Q: The target is a putative translation initiation inhibitor of the yjgF family, from Alphaproteobacteria: MTIDLIETAEAALPLGHYSQAAAHRGTLYLSGILPVALDGDTLAVRPFDEQVDLVLAHAGAILSKAGATVADIVKVSIYMTDISNWTSFDARYARFVGNHRPARAVIPVPALHHGFDVEIELIAAVKG

The starting binder is a nanobody: EVQLVESGGGLVQAGGSLRLSCVASGIDLDYYYLAWYRQPPGNERDWVATIFGSYISYADSVKGRFTVSRDNAKNTLYLQMNSLEPEDTATYYCWDLRYNIWGQGTLVTVSS

A model of the two together, with the target as the first chain:
């Protein structure tokens, strides 16, 4: 059994020493996703709702590359710098996952890299 | 049930334009993760563009020439393809992440 490292140009490429995701024994582990533009720009901090769309879009691209879909998501961890954004995040997230209800945690944090307001990481099931 | 149907393909001369349509049923295009892919003859399927919420992105090979848009009243996603070249020849597919549903595809042939 090997560890398969996932990379796709459909999502922001890693800006450090990590992969977008790693698959092992039927489980896909996505790295924390920040709302970095597809070209790698970290200086443009967008409105919160656009940051949410961007991190979910990156997650979608990575899931697709790994042969997974939204229904395969097992766990989502969400890191926020301002918990007052909970309702806005939740509304968009619920539309993204649809009828699926994966395990979830929302974690307030003091800051995120580059001054972003939201980061997500996912665990999903994939064919092994 | 979710269904995606592409149309608008055809034969076009290099430098020309085409607009592809993807009509969706069973989903609301406003906040679905949708993408265009294409499969050149004898090659693997390549990503073209993605739309999700306010996010739109393009493969480098089509950036500046192709534009994704949608018409919520018609529940239709569009791909406007300008400055077409022979290497754009492919079957174009609309795809949905949530249900992993592909359309049947629409063939675009660009002649020199």
């Amino acid at each position: 059994m090997t560890i398969d490292l996932i990379e796709t140009a459909e999502a922001a490429l890693p800006l450090g020493h990590y992969s977008q995701a790693a698959a092992h024994r039927g489980t896909l582990y996505l790295s924390g996703i920040l709302p970095v533009a597809l070209d790698g720009d970290t200086l443009a901090v967008r409105p919160f709702d656009e940051q949410v769309d961007l991190v979910l879009a990156h997650a979608g691209a990575i899931l697709s590359k790994a042969g997974a879909t939204v229904a395969d998501i097992v766990k989502v961890s969400i890191y926020m710098t301002d918990i007052s954004n909970w309702t806005s995040f939740d509304a968009r997230y619920a539309r993204f996952v649809g009828n699926h209800r994966p395990a979830r945690a929302v974690i307030p944090v003091p800051a995120l890299h580059h001054g972003f307001d939201v980061e997500i990481e996912l665990i999903a099931a994939v064919k092994g | 049930e979710v269904q995606l149907v592409e149309s608008g393909g055809g034969l076009v001369q290099a430098g020309g334009s085409l607009r592809l349509s993807c009509v969706a049923s069973g989903i609301d295009l406003d906040y679905y993760y949708l993408a265009w892919y294409r499969q050149p003859p004898g090659n693997e399927r390549d990503w073209v563009a993605t739309i999700f919420g306010s996010y739109i992105s393009y493969a480098d090979s089509v950036k500046g020439r192709f534009t994704v848009s949608r018409d919520n009243a018609k529940n239709t996603l569009y791909l406007q393809m300008n400055s077409l070249e022979p290497e754009d020849t492919a079957t174009y597919y609309c795809w949905d992440l949530r249900y992993n549903i592909w359309g049947q595809g629409t063939l675009v042939t660009v002649s020199s």

How does it sit, numbering each chain sequentially rather than by an antibody scheme?

A: Mostly against helices. In CDR1, D30 forms a salt bridge with target R95, while Y31 and Y33 pack and hydrogen-bond nearby. CDR2 covers the area around target D53 and A57, CDR3 reaches target V70 and F96, and framework Y37 and W47 meet target E10 in a loop. All structures and binding changes here are computed, not measured.

Q: Does D30E with Y31D and Y33L leave binding unchanged?

A: No, predicted binding goes down. D31 takes over the salt bridge to target R95, leaving E30 without a steady partner. Both tyrosines' hydrogen bonds disappear, as do CDR3's backbone bonds to target T69.

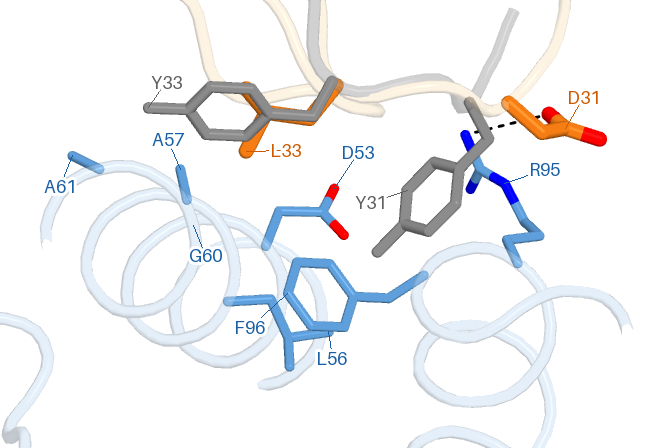
Y31D and Y33L near target D53, A57 and R95, with old side chains gray, new ones orange and target residues blue. The close-ups each come from a single predicted structure, whose polar contacts are dashed; the description keeps to bonds found in a majority of the models.

Q: Is the D30G, Y31R, L97E variant worse at binding than the incumbent, our best design so far?

A: Yes, far worse in the prediction, with no reliable pose. Plausibly, glutamate is unwelcome where L97 meets hydrophobic target V70 and F96, and R31 repels target R95.

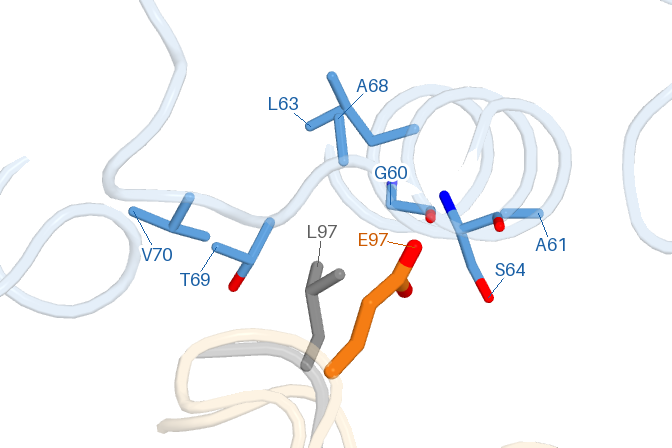
L97E overlaid on the incumbent's pose, near target G60 and V70.

Q: Is binding gained or reduced with just D30E and Y31D?

A: Reduced, the model says. The bridge to target R95 again shifts to D31, and Y31's contacts with target D53 and R92 vanish. This pair loses even without Y33L.

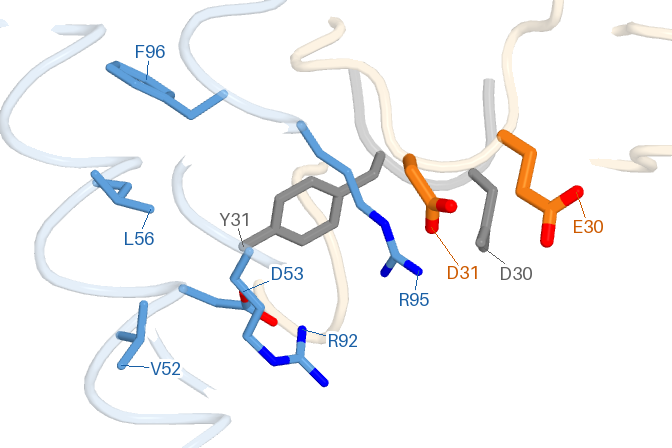
Y31D and D30E near target D53, R92 and R95.

Q: Would the nanobody bind better or worse after Y55D and Y99L?

A: Much worse, by prediction, and its placement is uncertain. Y99 only grazes target T69, so the likelier cost is trading Y55's packing against target L54 and A57 for a charge near acidic target D53.

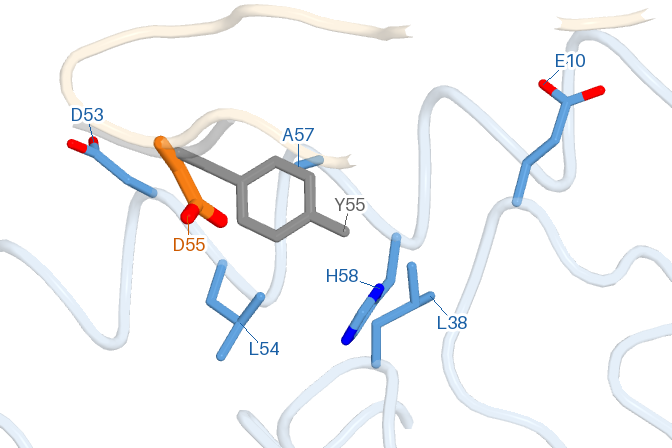
Y55D overlaid on the incumbent's pose, near target D53, L54 and A57.

Q: In the model, do Y33F and F52Y tighten or loosen the complex?

A: They loosen it. Y52 gains a hydrogen bond to the backbone of target R92, but F33 lacks the hydroxyl that bonds to the backbone of target A61. D30 also loses target R95, and Y31 loses target D53.

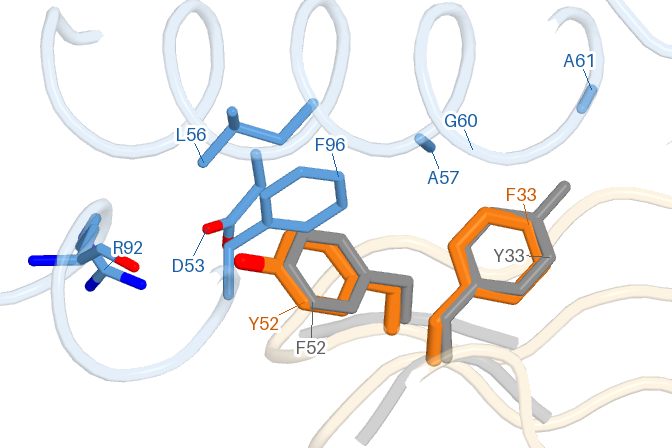
F52Y and Y33F near target A57, A61 and R92.

Q: D30M, F52R and W95G: keep or toss?

A: Toss; predicted binding worsens sharply, with no dependable pose. The substitutions remove a salt-bridging acid, F52's ring against target L56 and F96, and the binder's W95 ring against target S64. Any could matter.

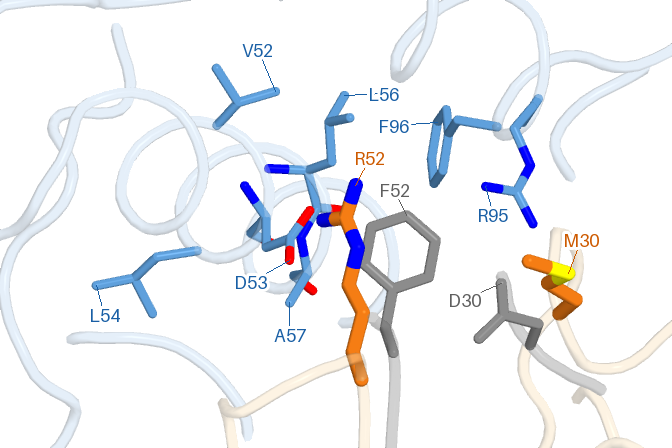
F52R and D30M overlaid on the incumbent's pose, near target L56, R95 and F96.

Q: Do D30T and S54R leave binding unchanged?

A: No, computed binding falls steeply, and the pose is unclear. Little S54 hydrogen-bonds to target D53 through both backbone and side chain. Arginine may be too bulky there despite its complementary charge, and T30 cannot form a salt bridge.

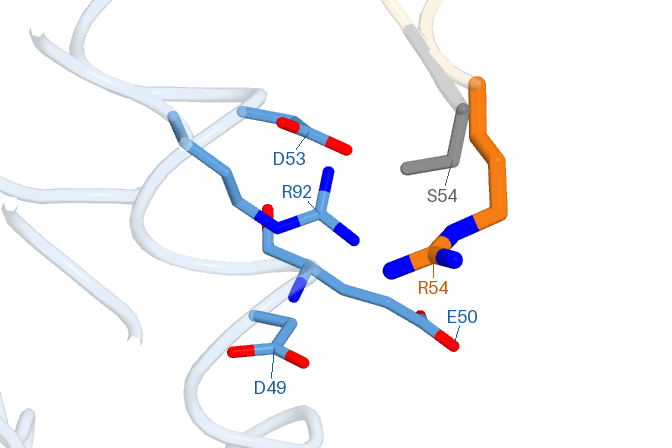
S54R near target D49, E50 and D53.

Q: Is the Y31D, Y32N, Y33L variant worse than the incumbent?

A: No, it's predicted to be better, and becomes the incumbent. D31 forms a salt bridge with target R95, while D30 keeps its own and adds a backbone hydrogen bond. L33 rests on target A57, S57 picks up target L38, and position 32 has no steady contact before or after. The losing D30E, Y31D, Y33L variant is very similar, so retaining D30, adding N32, or both appear to make the difference.

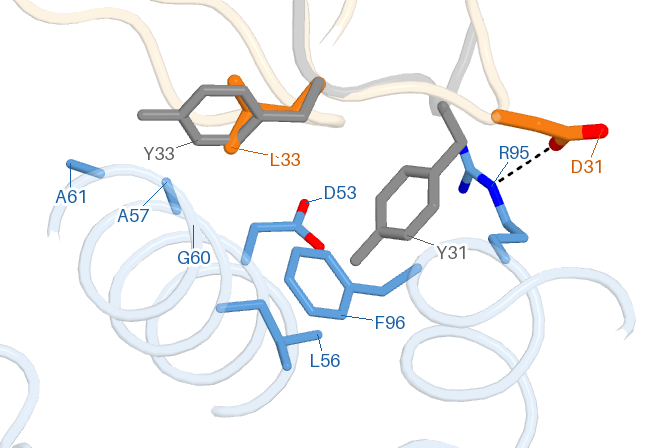
Y31D and Y33L near target A57 and R95.

Q: From there, is binding gained or reduced with D30Q, F52W and G53N?

A: Greatly reduced, in the model. W52 touches more of the target and N53 hydrogen-bonds to target D53, but Q30 lets go of target R95. Added contacts need not mean a better fit.

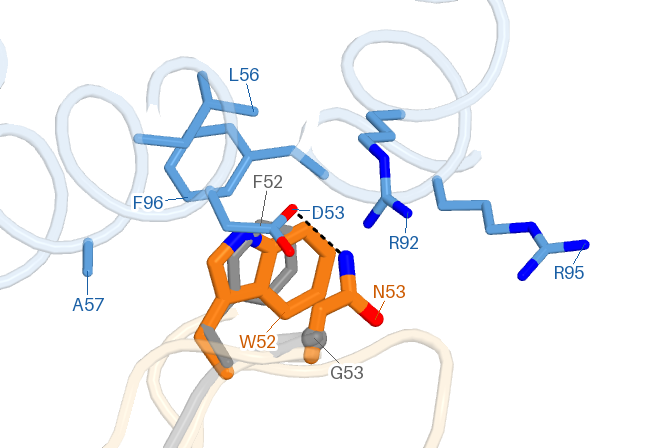
F52W and G53N near target D53, R95 and F96.

Q: Would it bind better or worse after L29I and R98Q?

A: Neither; expected binding is similar, so the incumbent stays. Position 29 makes no lasting contact either way. Q98 keeps a hydrogen bond to the backbone of target F96 but drops that to target R95, and D30's backbone bond goes too.

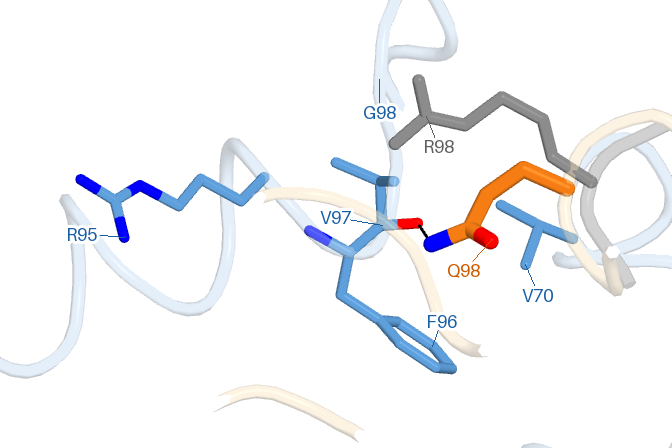
R98Q near target R95 and F96.

Q: Do F52I, S54T and Y55F tighten or loosen the modelled complex?

A: They loosen it greatly, leaving no trustworthy pose. All three original residues touch target D53, so this patch may demand shapes that even chemically similar replacements miss.

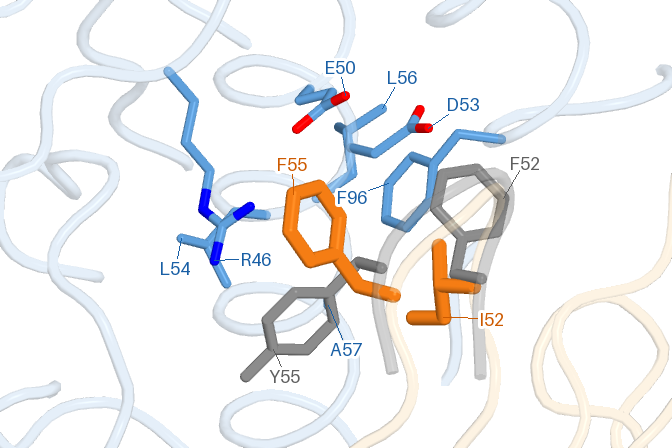
Y55F and F52I near target D53, L54 and L56.

Q: D30I, Y55G and S57I: keep or toss?

A: Toss; predicted binding is far weaker, and no pose is convincing. Losing D30's charge beside target R95 and Y55's ring against the helix could explain it. The effect of replacing S57, beside target L38, can't be separated.

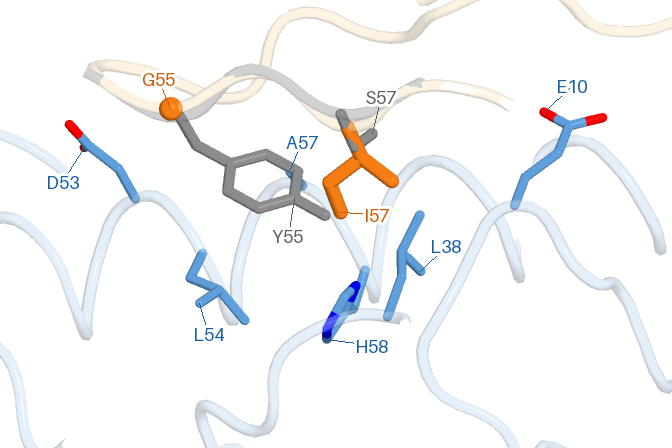
Y55G and S57I overlaid on the incumbent's pose, near target L38, L54 and A57.

Q: Do Y55L and R98G leave binding unchanged?

A: No, modelled binding drops a long way, without a settled pose. Leucine may not reproduce Y55's flat contact with target D53, L54 and A57, and glycine removes the side chain that bonds to the backbone of target R95 and F96.

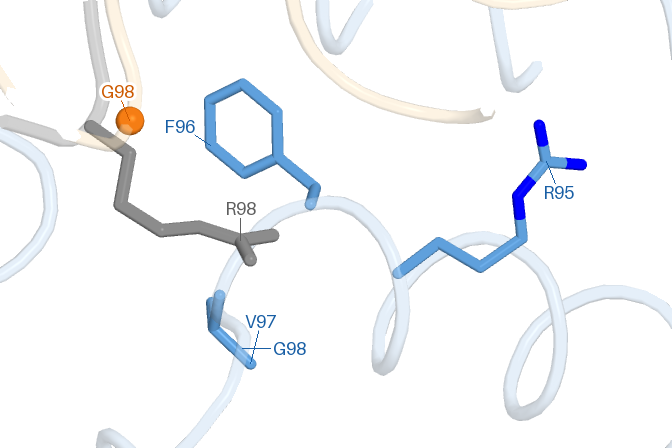
R98G overlaid on the incumbent's pose, near target R95 and F96.

Q: Is the S57G, R98Q variant worse than the incumbent?

A: No, it's better in the prediction, and both substitutions carry forward. Q98 keeps the bonds to the backbone of target R95 and F96 and also lies against the latter, while N100 gains target T69. G57 only brushes target L38, L97 leaves target G60, and D30 loses its backbone bond. R98Q brings no gain alongside L29I, so its partner substitution seems to matter.

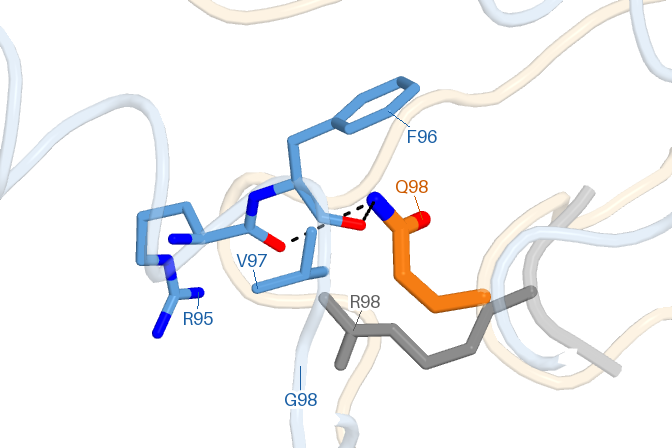
R98Q beside target R95, F96 and V97.

Q: Is binding gained or reduced with F52L and L97E?

A: Heavily reduced, as computed. L52 loses target F96, and E97 gives up target V70 and F96, touching target G60 instead. Abandoning that hydrophobic patch is a likely cause, though some framework packing also goes.

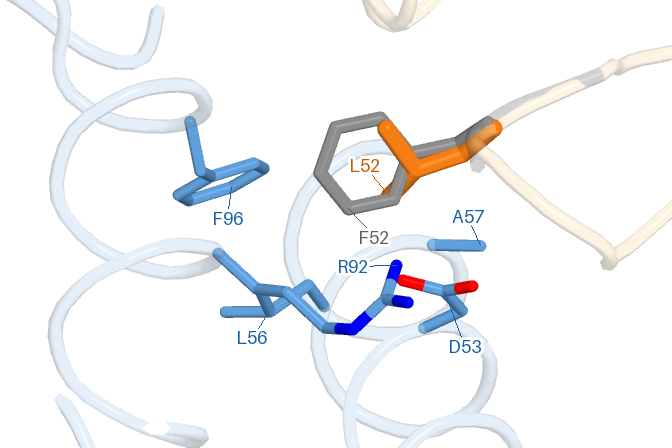
F52L near target L56, A57 and F96.

Q: Would it bind better or worse after D31K and Y55E?

A: Far worse, the model suggests, with no clear placement. D31 only skims target R95 in this incumbent, but lysine would put like charges together, as would E55 near target D53. Y55's ring is lost too.

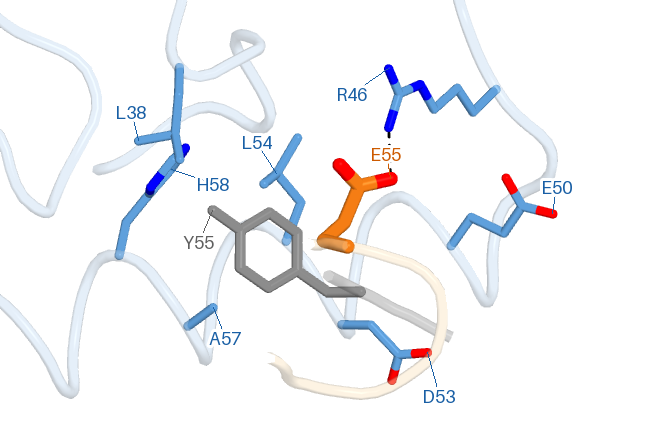
Y55E near target E50, D53 and L54.

Q: In the model, do L29I and Y99D tighten or loosen the complex?

A: They tighten it, and both are kept. L97 regains target G60, but neither substituted position has a steady target contact before or after, so the contacts offer little explanation.

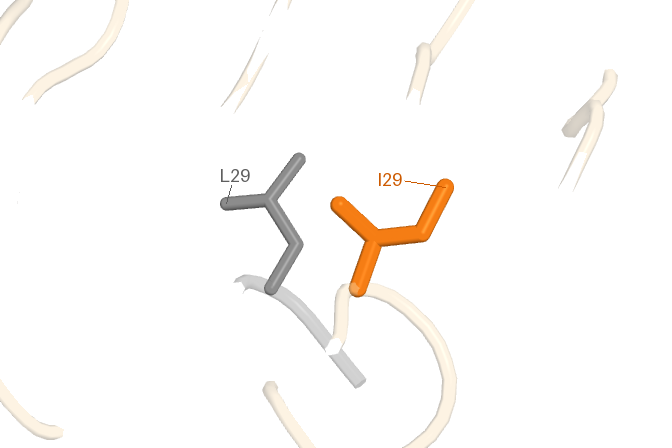
L29I, with no target residue close enough to draw.

Q: Which design comes out best overall?

A: That one, predicted to bind far better than the start, with a confidently modelled interface. It carries L29I, Y31D, Y32N, Y33L, S57G, R98Q and Y99D: EVQLVESGGGLVQAGGSLRLSCVASGIDIDDNLLAWYRQPPGNERDWVATIFGSYIGYADSVKGRFTVSRDNAKNTLYLQMNSLEPEDTATYYCWDLQDNIWGQGTLVTVSS

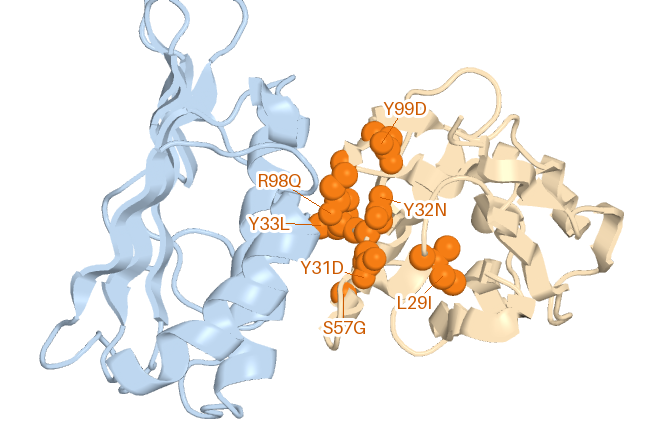
The final complex, with the target pale blue, the binder pale orange and side chains that differ from the start as orange spheres.

Q: What does this target want from a binder?

A: The predictions favor aromatic F52 and Y55 against the helix bearing target D53 and A57, with small, polar S54 bonding to that aspartate. They favor hydrophobic L97 on target V70 and F96, acidic D31 facing target R95, and a hydrogen-bond donor such as Q98 for the neighbouring target backbone. L33, Y37, W47, W95 and N100 complete the binder's footprint.

They also favor retaining D30: it is not among the final design's main contacts, yet every variant replacing it loses. They disfavor variants that replace F52, S54 or Y55, put glutamate at 97, or put a positive charge at 31. Since substitutions always come in groups here, each single-position preference remains an inference.